# A minibinder against a Bartonella phosphatase-like domain protein

The starting design was a helical minibinder of 89 residues, modelled with its second and third helices lying against the target, a beta-lactamase hydrolase-like protein phosphatase-like domain-containing protein from Bartonella.

Target sequence: MKLRQIEDDVFVSNQIDITHMQTLVDAGIKTIICNRPDKEDPNQPDFSTIQEAAQHHGIQAYYVPVVPPTIEQSSVEAMRQILTTASYPILAYCNYGIRSVHLYHLARP

Starting binder: GGFEEVRAESYRLMRETYRPARPSAKEVVELFEEMNDEEKADMFIENFREPYKEMIKRYGGLSEKEAKKAIVKAVKEFMAEVKRLLAAQ

The predicted pose of the binder on its target:
């Protein structure tokens, strides 16, 4: 897991798995936002698996998938709503973190 | 066959998609710099899957391995340009 801070209380990373949850708790993460559609790769954890593990650690998880090369306005609106209502710090992730950076920038207040 | 054409088209795709003056450009450059060549190629293909398929079809004499080398060269050239423009701010 390559966790990178992009603003106060906002982080991005590459793909996470359930073994990362304690590290995220220790870093103070309260909310996870998945920007990677399920089934992009055969070894990719399903979002539901990530969400279940996050819930067991007191972390809320949201699914706002981005299918390259474009970012749909509906995804920007969903992301913006989460960014205005969720508990911080937030982690947004995809495969390499790039989609998450772009979506965050488009959606930030 | 095809290497320079793939490199040039890959560079153009990134230039047209990623405007260098974007507020996110610094973070994007930093993420790319942490990637190895295989990861750089994979990330490009994720973002430009249909253009990649068209390039492979159009330049069928070029192996996928050689096409990925051309893509990586374009990624490195594009990132160098973005870094240069960021430094000039």
């Amino acid at each position: 897991m390559k966790l990178r801070q992009i603003e106060d209380d906002v982080f991005v990373s590459n793909q996470i798995d359930i073994t990362h949850m304690q590290t995220l708790v220790d870093a103070g993460i309260k909310t996870i936002i998945c920007n990677r559609p399920d089934k992009e790769d055969p070894n990719q954890p399903d979002f539901s698996t990530i969400q279940e593990a996050a819930q067991h650690h007191g972390i809320q998880a949201y699914y706002v998938p981005v299918v390259p090369p474009t970012i749909e306005q509906s995804s920007v609106e969903a992301m913006r709503q989460i960014l205005t209502t969720a508990s911080y710090p937030i982690l947004a992730y995809c495969n390499y973190g790039i989609r998450s950076v772009h979506l965050y920038h488009l959606a930030r207040p | 066959g095809g290497f320079e054409e793939v490199r040039a088209e890959s560079y153009r795709l990134m230039r047209e998609t990623y405007r260098p003056a974007r507020p996110s450009a610094k973070e994007v450059v930093e993420l790319f710099e942490e990637m190895n060549d295989e990861e750089k190629a994979d990330m490009f293909i994720e973002n430009f899957r249909e253009p990649y398929k068209e390039m492979i079809k159009r330049y069928g004499g070029l192996s996928e391995k050689e096409a990925k080398k051309a893509i990586v060269k374009a990624v490195k050239e594009f990132m160098a340009e973005v870094k240069r423009l960021l430094a000039a701010q």

Helix 2 of the binder laid L31 and F32 against target I98, while its E30 and E34 formed salt bridges with R4 on a target strand. Helix 3 gathered E39, D42 and M43 around Y96 in a target loop, and its E46 engaged target N95 and R99. All structures and binding effects here were computed rather than measured.

Each round was compared with the parent sequence, the best design up to that point. Residues belong to the binder unless marked as the target's.

## The polar rim and the core beside target I98

Round 1 made E34→H + E39→M + N47→D, and predicted binding was much weaker. The variant could not be placed reliably on the target. In the parent, E34 had paired with target R4, E39 had rested on target Y96, and N47 had met target P68. Removing a salt bridge and putting a charge beside a proline ring were both plausible costs.

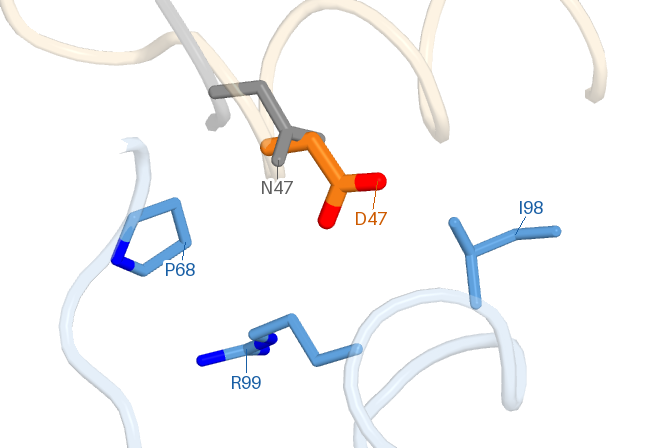
N47→D near target P68, I98 and R99, with the old side chain gray, the new one orange and target residues blue. In every panel, a dashed line is a polar contact in that particular model; a bond that most other predictions lack is treated as absent in the text.

In round 2, R22→K left computed binding about the same. Arginine had only grazed target H102, and lysine found no lasting partner, suggesting that this side chain contributed little. The parent was kept.

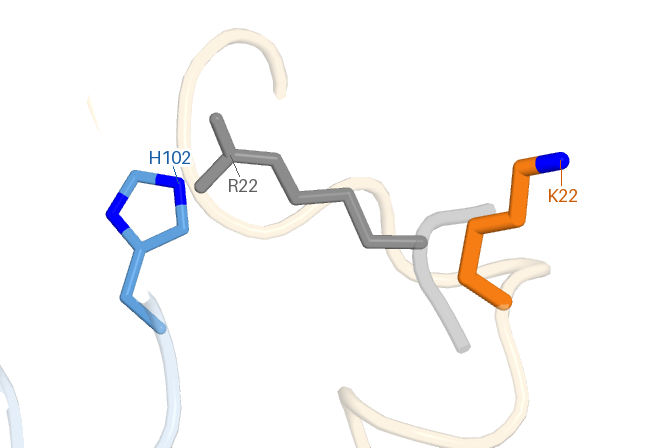
R22→K beside target H102.

With E30→H + E46→R + N47→V in round 3, computed binding went down sharply. No dependable bound structure emerged. Both glutamates had formed salt bridges, E30 with target R4 and E46 with target R99. Arginine at 46 would have faced a like charge, though its effect could not be separated from the other mutations.

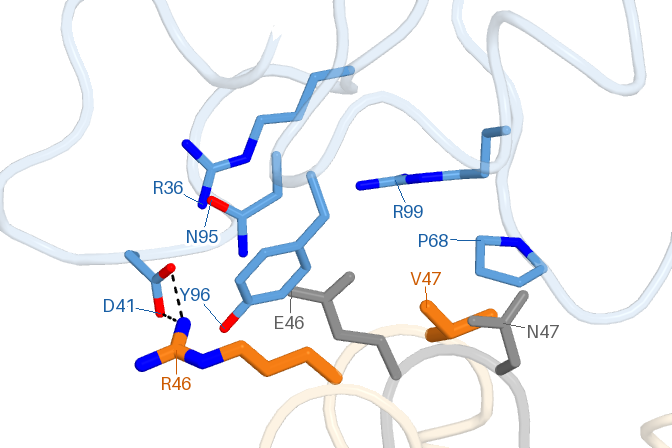
E46→R + N47→V among target D41, P68, N95, Y96 and R99.

Round 4 combined L31→P + E34→L + D42→N and gave far weaker predicted binding. The binder's position became uncertain. L31 had nestled against target R4, G97 and I98, and proline, which lacks a backbone amide hydrogen, probably disturbed helix 2 there. Leucine at 34 could form no salt bridge, and asparagine at 42 altered a hydrogen-bond partner of target Y96.

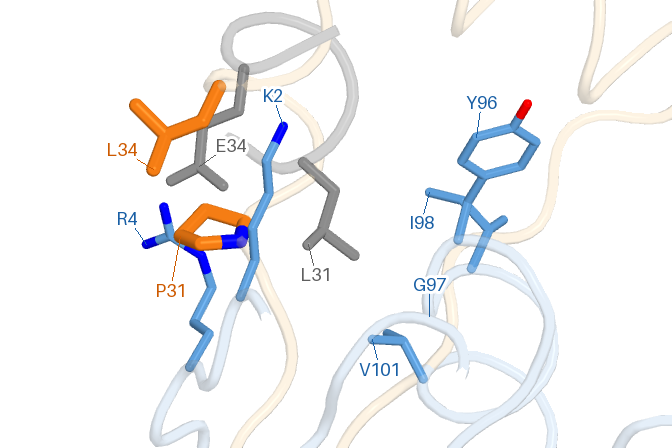
L31→P + E34→L, laid onto the parent's pose, with target K2, R4, G97 and I98.

In round 5, M43→I made predicted binding stronger. Methionine had touched target Y96 and I98, whereas isoleucine kept only the tyrosine. Elsewhere, S24 gained a hydrogen bond to target H102 and L31 lost contact with target G97. The shorter, less flexible side chain may have let the binder settle more favorably. I43 was carried forward in the new parent sequence.

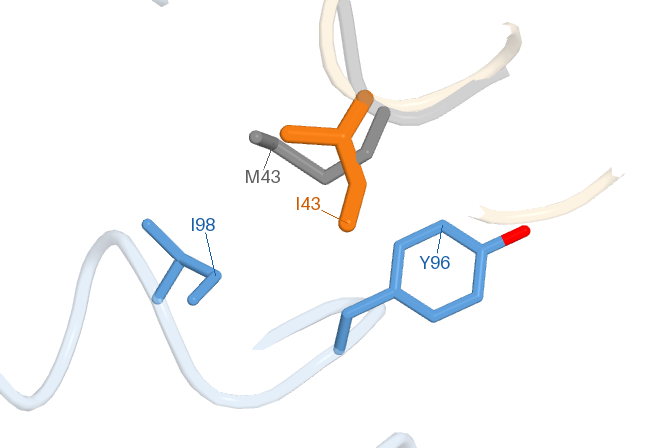
M43→I against target Y96 and I98.

## Helix 2 along target I6, H102 and H105

Computed binding went down in round 6, which introduced R22→L + S24→L + E27→Q. L22 made no steady contact. L24 still lay against target H102 and H105 but lacked the hydroxyl for serine's hydrogen bond. Q27 added hydrogen bonds to target H105 and the backbone of target I6, while E30 lost its salt bridge. The losses apparently outweighed the gains.

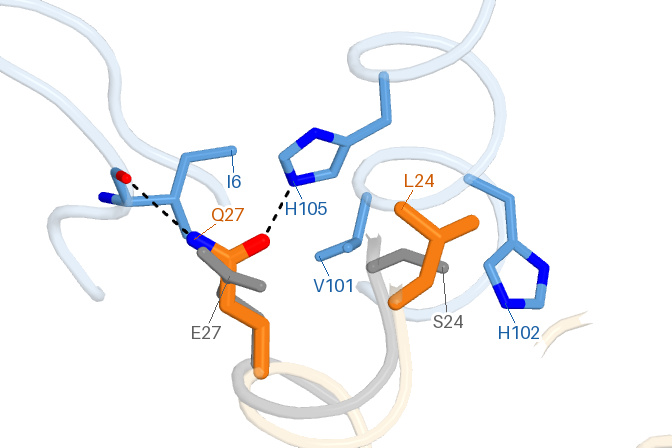
S24→L + E27→Q with target I6, V101, H102 and H105.

Round 7 brought E27→H + E34→W + E46→S, and predicted binding was much weaker. H27 hydrogen-bonded to the backbone of target I6, and W34 spread over target K2, L3 and R4. However, the salt bridges from positions 34 and 46 were gone, and S46 merely brushed target P68. Added packing seemed a poor substitute for those charge pairs.

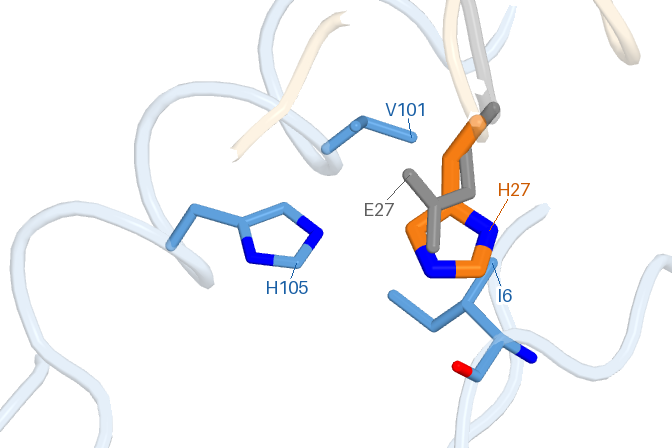
E27→H near target I6, V101 and H105.

After S24→E + E27→V + F32→L in round 8, computed binding fell steeply. V27 still met target I6 and V101, and L32 still met target I98. Position 24 no longer hydrogen-bonded to target H102, nor D42 to target Y96. These polar losses may have mattered, as may the smaller core side chain at 32.

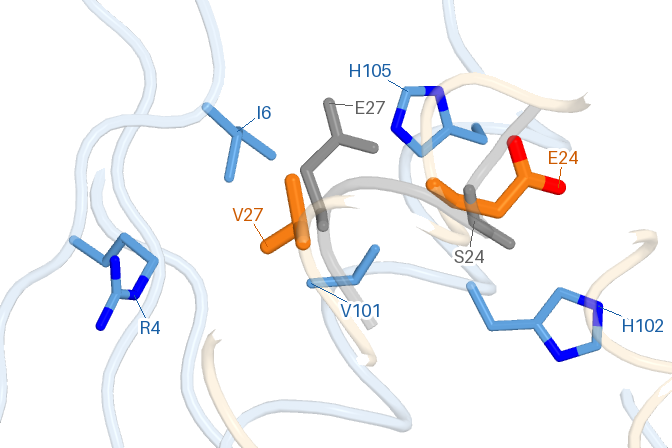
S24→E + E27→V with target I6, V101, H102 and H105.

## The acids of helix 3 and the edge of helix 2

Round 9 paired R22→G + E39→M, with predicted binding essentially unchanged. Glycine gave up only a glancing contact with target H102, and methionine leaned on target Y96 as glutamate had. The charge at 39 appeared dispensable in this parent, which was retained.

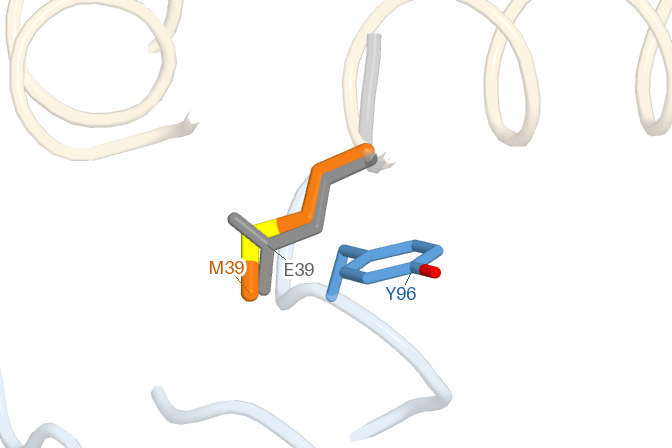
E39→M beside target Y96.

In round 10, the single mutation E46→D sent computed binding far down. Aspartate kept the salt bridge to target R99 and remained near the like charge of target E40, but lost the hydrogen bond to target N95 and the packing against target N95 and Y96. The E30 salt bridge also disappeared. With one methylene fewer, the acid probably fitted less well at the spacing this parent imposed.

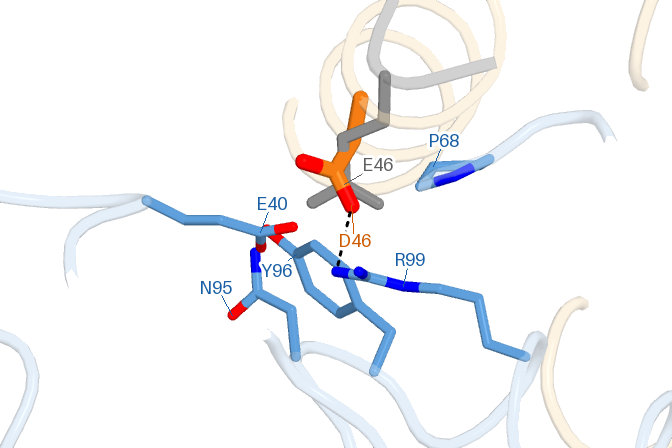
E46→D among target E40, N95, Y96 and R99.

Round 11 made A21→I + E27→N, and computed binding went up. Asparagine preserved the packing against target I6 and V101 and added a hydrogen bond to target H105. A neutral amide may have suited that partly nonpolar patch better than a carboxylate. I21, in the loop before helix 2, had no steady contact in this comparison, but a contribution could not be excluded. Both mutations entered the parent sequence.

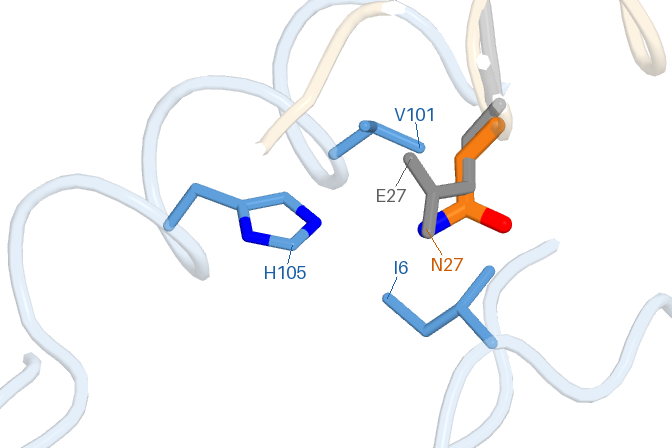
E27→N with target I6, V101 and H105.

Predicted binding was far weaker with N27→I + E30→Y + N47→M in round 12. No trustworthy arrangement of the complex was obtained. The mutations removed the amide that had bonded to target H105 and an acid that had paired with target R4, both likely penalties. N47 had only skimmed target P68 and P69.

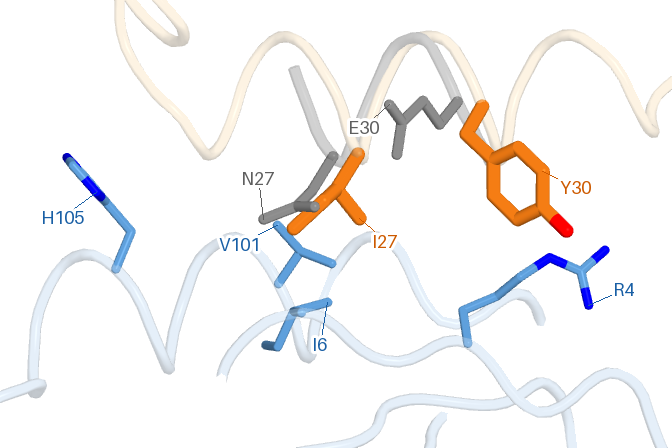
N27→I + E30→Y near target R4, I6, V101 and H105.

## Around target N95, Y96 and R99

Round 13 applied E46→D to the updated parent, and predicted binding was weaker. This time aspartate held both target N95 and R99, so lost reach could not be the whole explanation. It also approached target D41 as well as target E40, while M35 left target I98, E39 left target Y96, and D42 lost its hydrogen bond. Accommodating the short acid may have cost contacts nearby.

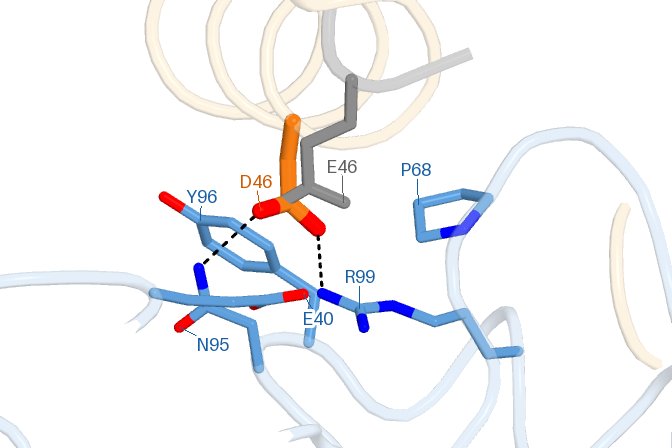
E46→D with target E40, P68, N95, Y96 and R99.

In round 14, Y18→F + N27→L + E46→D lowered computed binding greatly. F18, on helix 1, found target P69. Leucine kept the nonpolar contacts at 27 but could not hydrogen-bond to target H105, and D46 held target R99 without bonding to target N95. Losing a hydrogen bond from each main helix probably contributed.

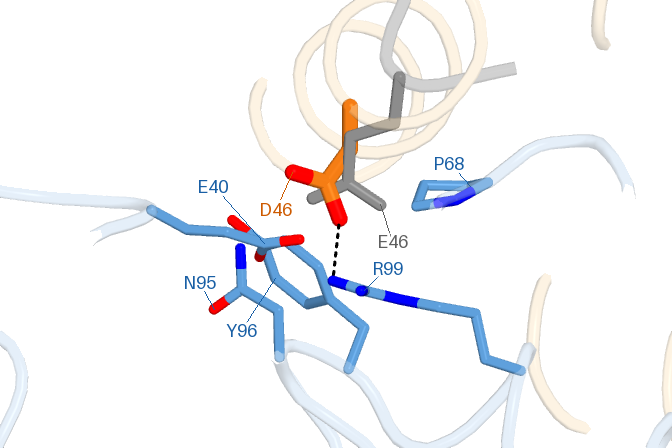
E46→D beside target E40, N95, Y96 and R99.

E39→Y + E46→F, in round 15, made predicted binding much weaker. The variant had no reliable placement. E39 had paired with target K2 in this parent, and E46 with target R99. Neither ring could replace those charges, and phenylalanine was presumably ill suited to the polar surroundings of position 46.

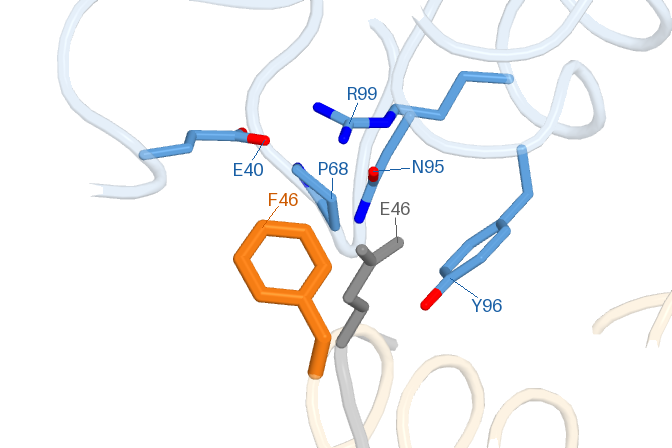
E46→F, superimposed on the parent's pose, near target E40, N95, Y96 and R99.

Round 16 tested D42→T + I43→Y, and computed binding dropped a long way. Threonine scarcely reached target Y96, to which aspartate had hydrogen-bonded. Y43 touched target Y96 and I98, but E39 lost its contacts and S24 its hydrogen bond. The bulky ring may have shifted the binder, although neither mutation was tested alone.

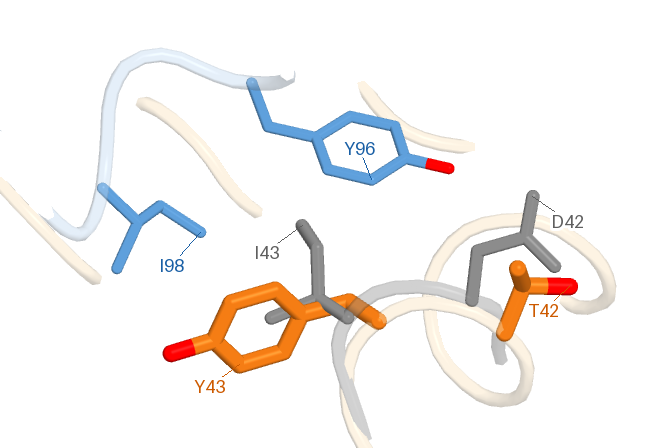
D42→T + I43→Y against target Y96 and I98.

## The junction of helices 1 and 2, and the face of helix 3

With P23→E + S24→R + E39→W in round 17, predicted binding was far weaker. E23 gave up proline's contact with target H105. R24 lost the hydrogen bond to target H102 and came near target R108, a probable source of repulsion. W39 lay on target Y96 but could not pair with target K2, and D42 let go of that tyrosine.

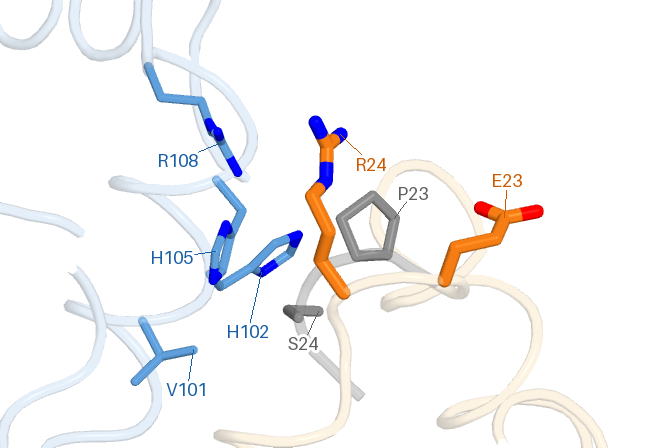
P23→E + S24→R near target H102, H105 and R108.

Round 18 combined R19→L + I43→A + E46→D, and predicted binding was much stronger. L19 made no steady contact, A43 still touched target Y96, and D46 engaged target N95, Y96 and R99. On helix 1, T17 gained a backbone hydrogen bond to target H102, and Y18 settled against target I98 and H102. All three mutations passed into the parent sequence.

M35, E39 and D42 lost the same contacts as in round 13, where E46→D alone had weakened predicted binding in the same parent. The difference therefore lay with L19, A43 or both. Alanine may have let helix 3 approach closely enough to suit the shorter acid, or leucine may have helped position helix 1.

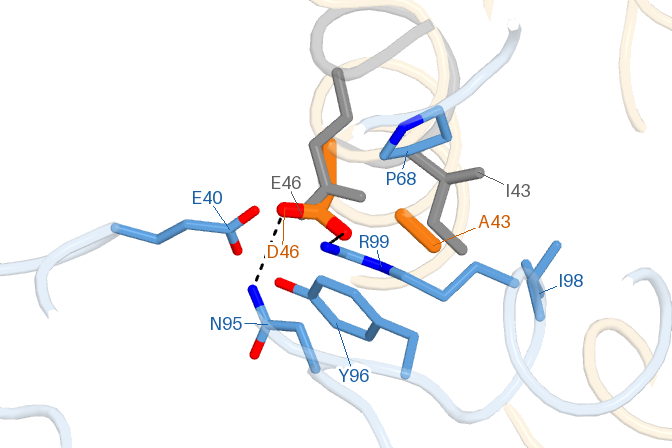
I43→A + E46→D with target N95, Y96, I98 and R99.

In round 19, T17→K brought no appreciable change in computed binding. Lysine hydrogen-bonded to the backbone of target P69 and rested on target H102, but threonine's backbone hydrogen bond was lost, along with packing by I21 and N47. The exchanges seemed to cancel, and T17 stayed.

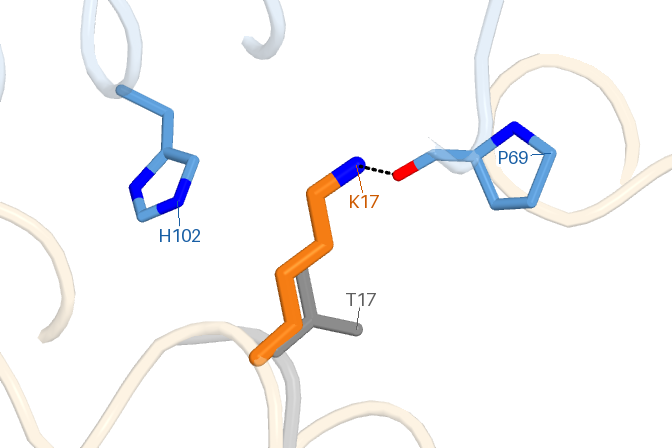
T17→K near target P69 and H102.

## The interface as a whole

The best design came from round 18 and carried R19→L + A21→I + E27→N + M43→A + E46→D relative to the start. Its predicted binding was much stronger than the starting design's, and its interface was modelled with confidence.

Final binder: GGFEEVRAESYRLMRETYLPIRPSAKNVVELFEEMNDEEKADAFIDNFREPYKEMIKRYGGLSEKEAKKAIVKAVKEFMAEVKRLLAAQ

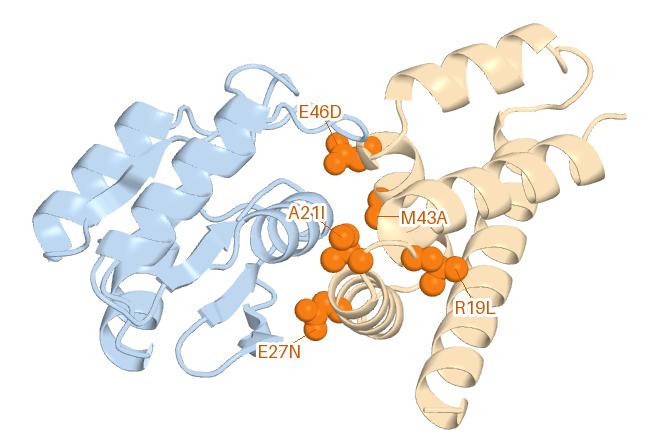
The final complex, with the target pale blue, the binder pale orange and side chains that differ from the start as orange spheres.

The predictions favored a nonpolar center held by polar contacts on either side. Y18, V28, L31 and F32 covered target I98, while M35 and A43 met target Y96. Along helix 2, the favored designs had acids at 30 and 34 for target R4, a small hydroxyl at 24 for target H102, and a short amide at 27 for target H105. Most of these preferences rested on combined mutations.

On helix 3, the predictions favored an acid at 46 facing target N95 and R99, and a compact nonpolar residue at 43. The preferred acid depended on its company: glutamate fared better alongside I43, while aspartate belonged to the best combination, with A43 and L19.

Positions 17 and 22 tolerated the substitutions tried, and 39 accepted methionine. The changes to avoid, judging by the combinations with weaker predicted binding, were proline in the middle of helix 2, large residues at 24, purely nonpolar residues at 27, an aromatic ring at 43, and removal of the acids at 30, 34, 42 or 46.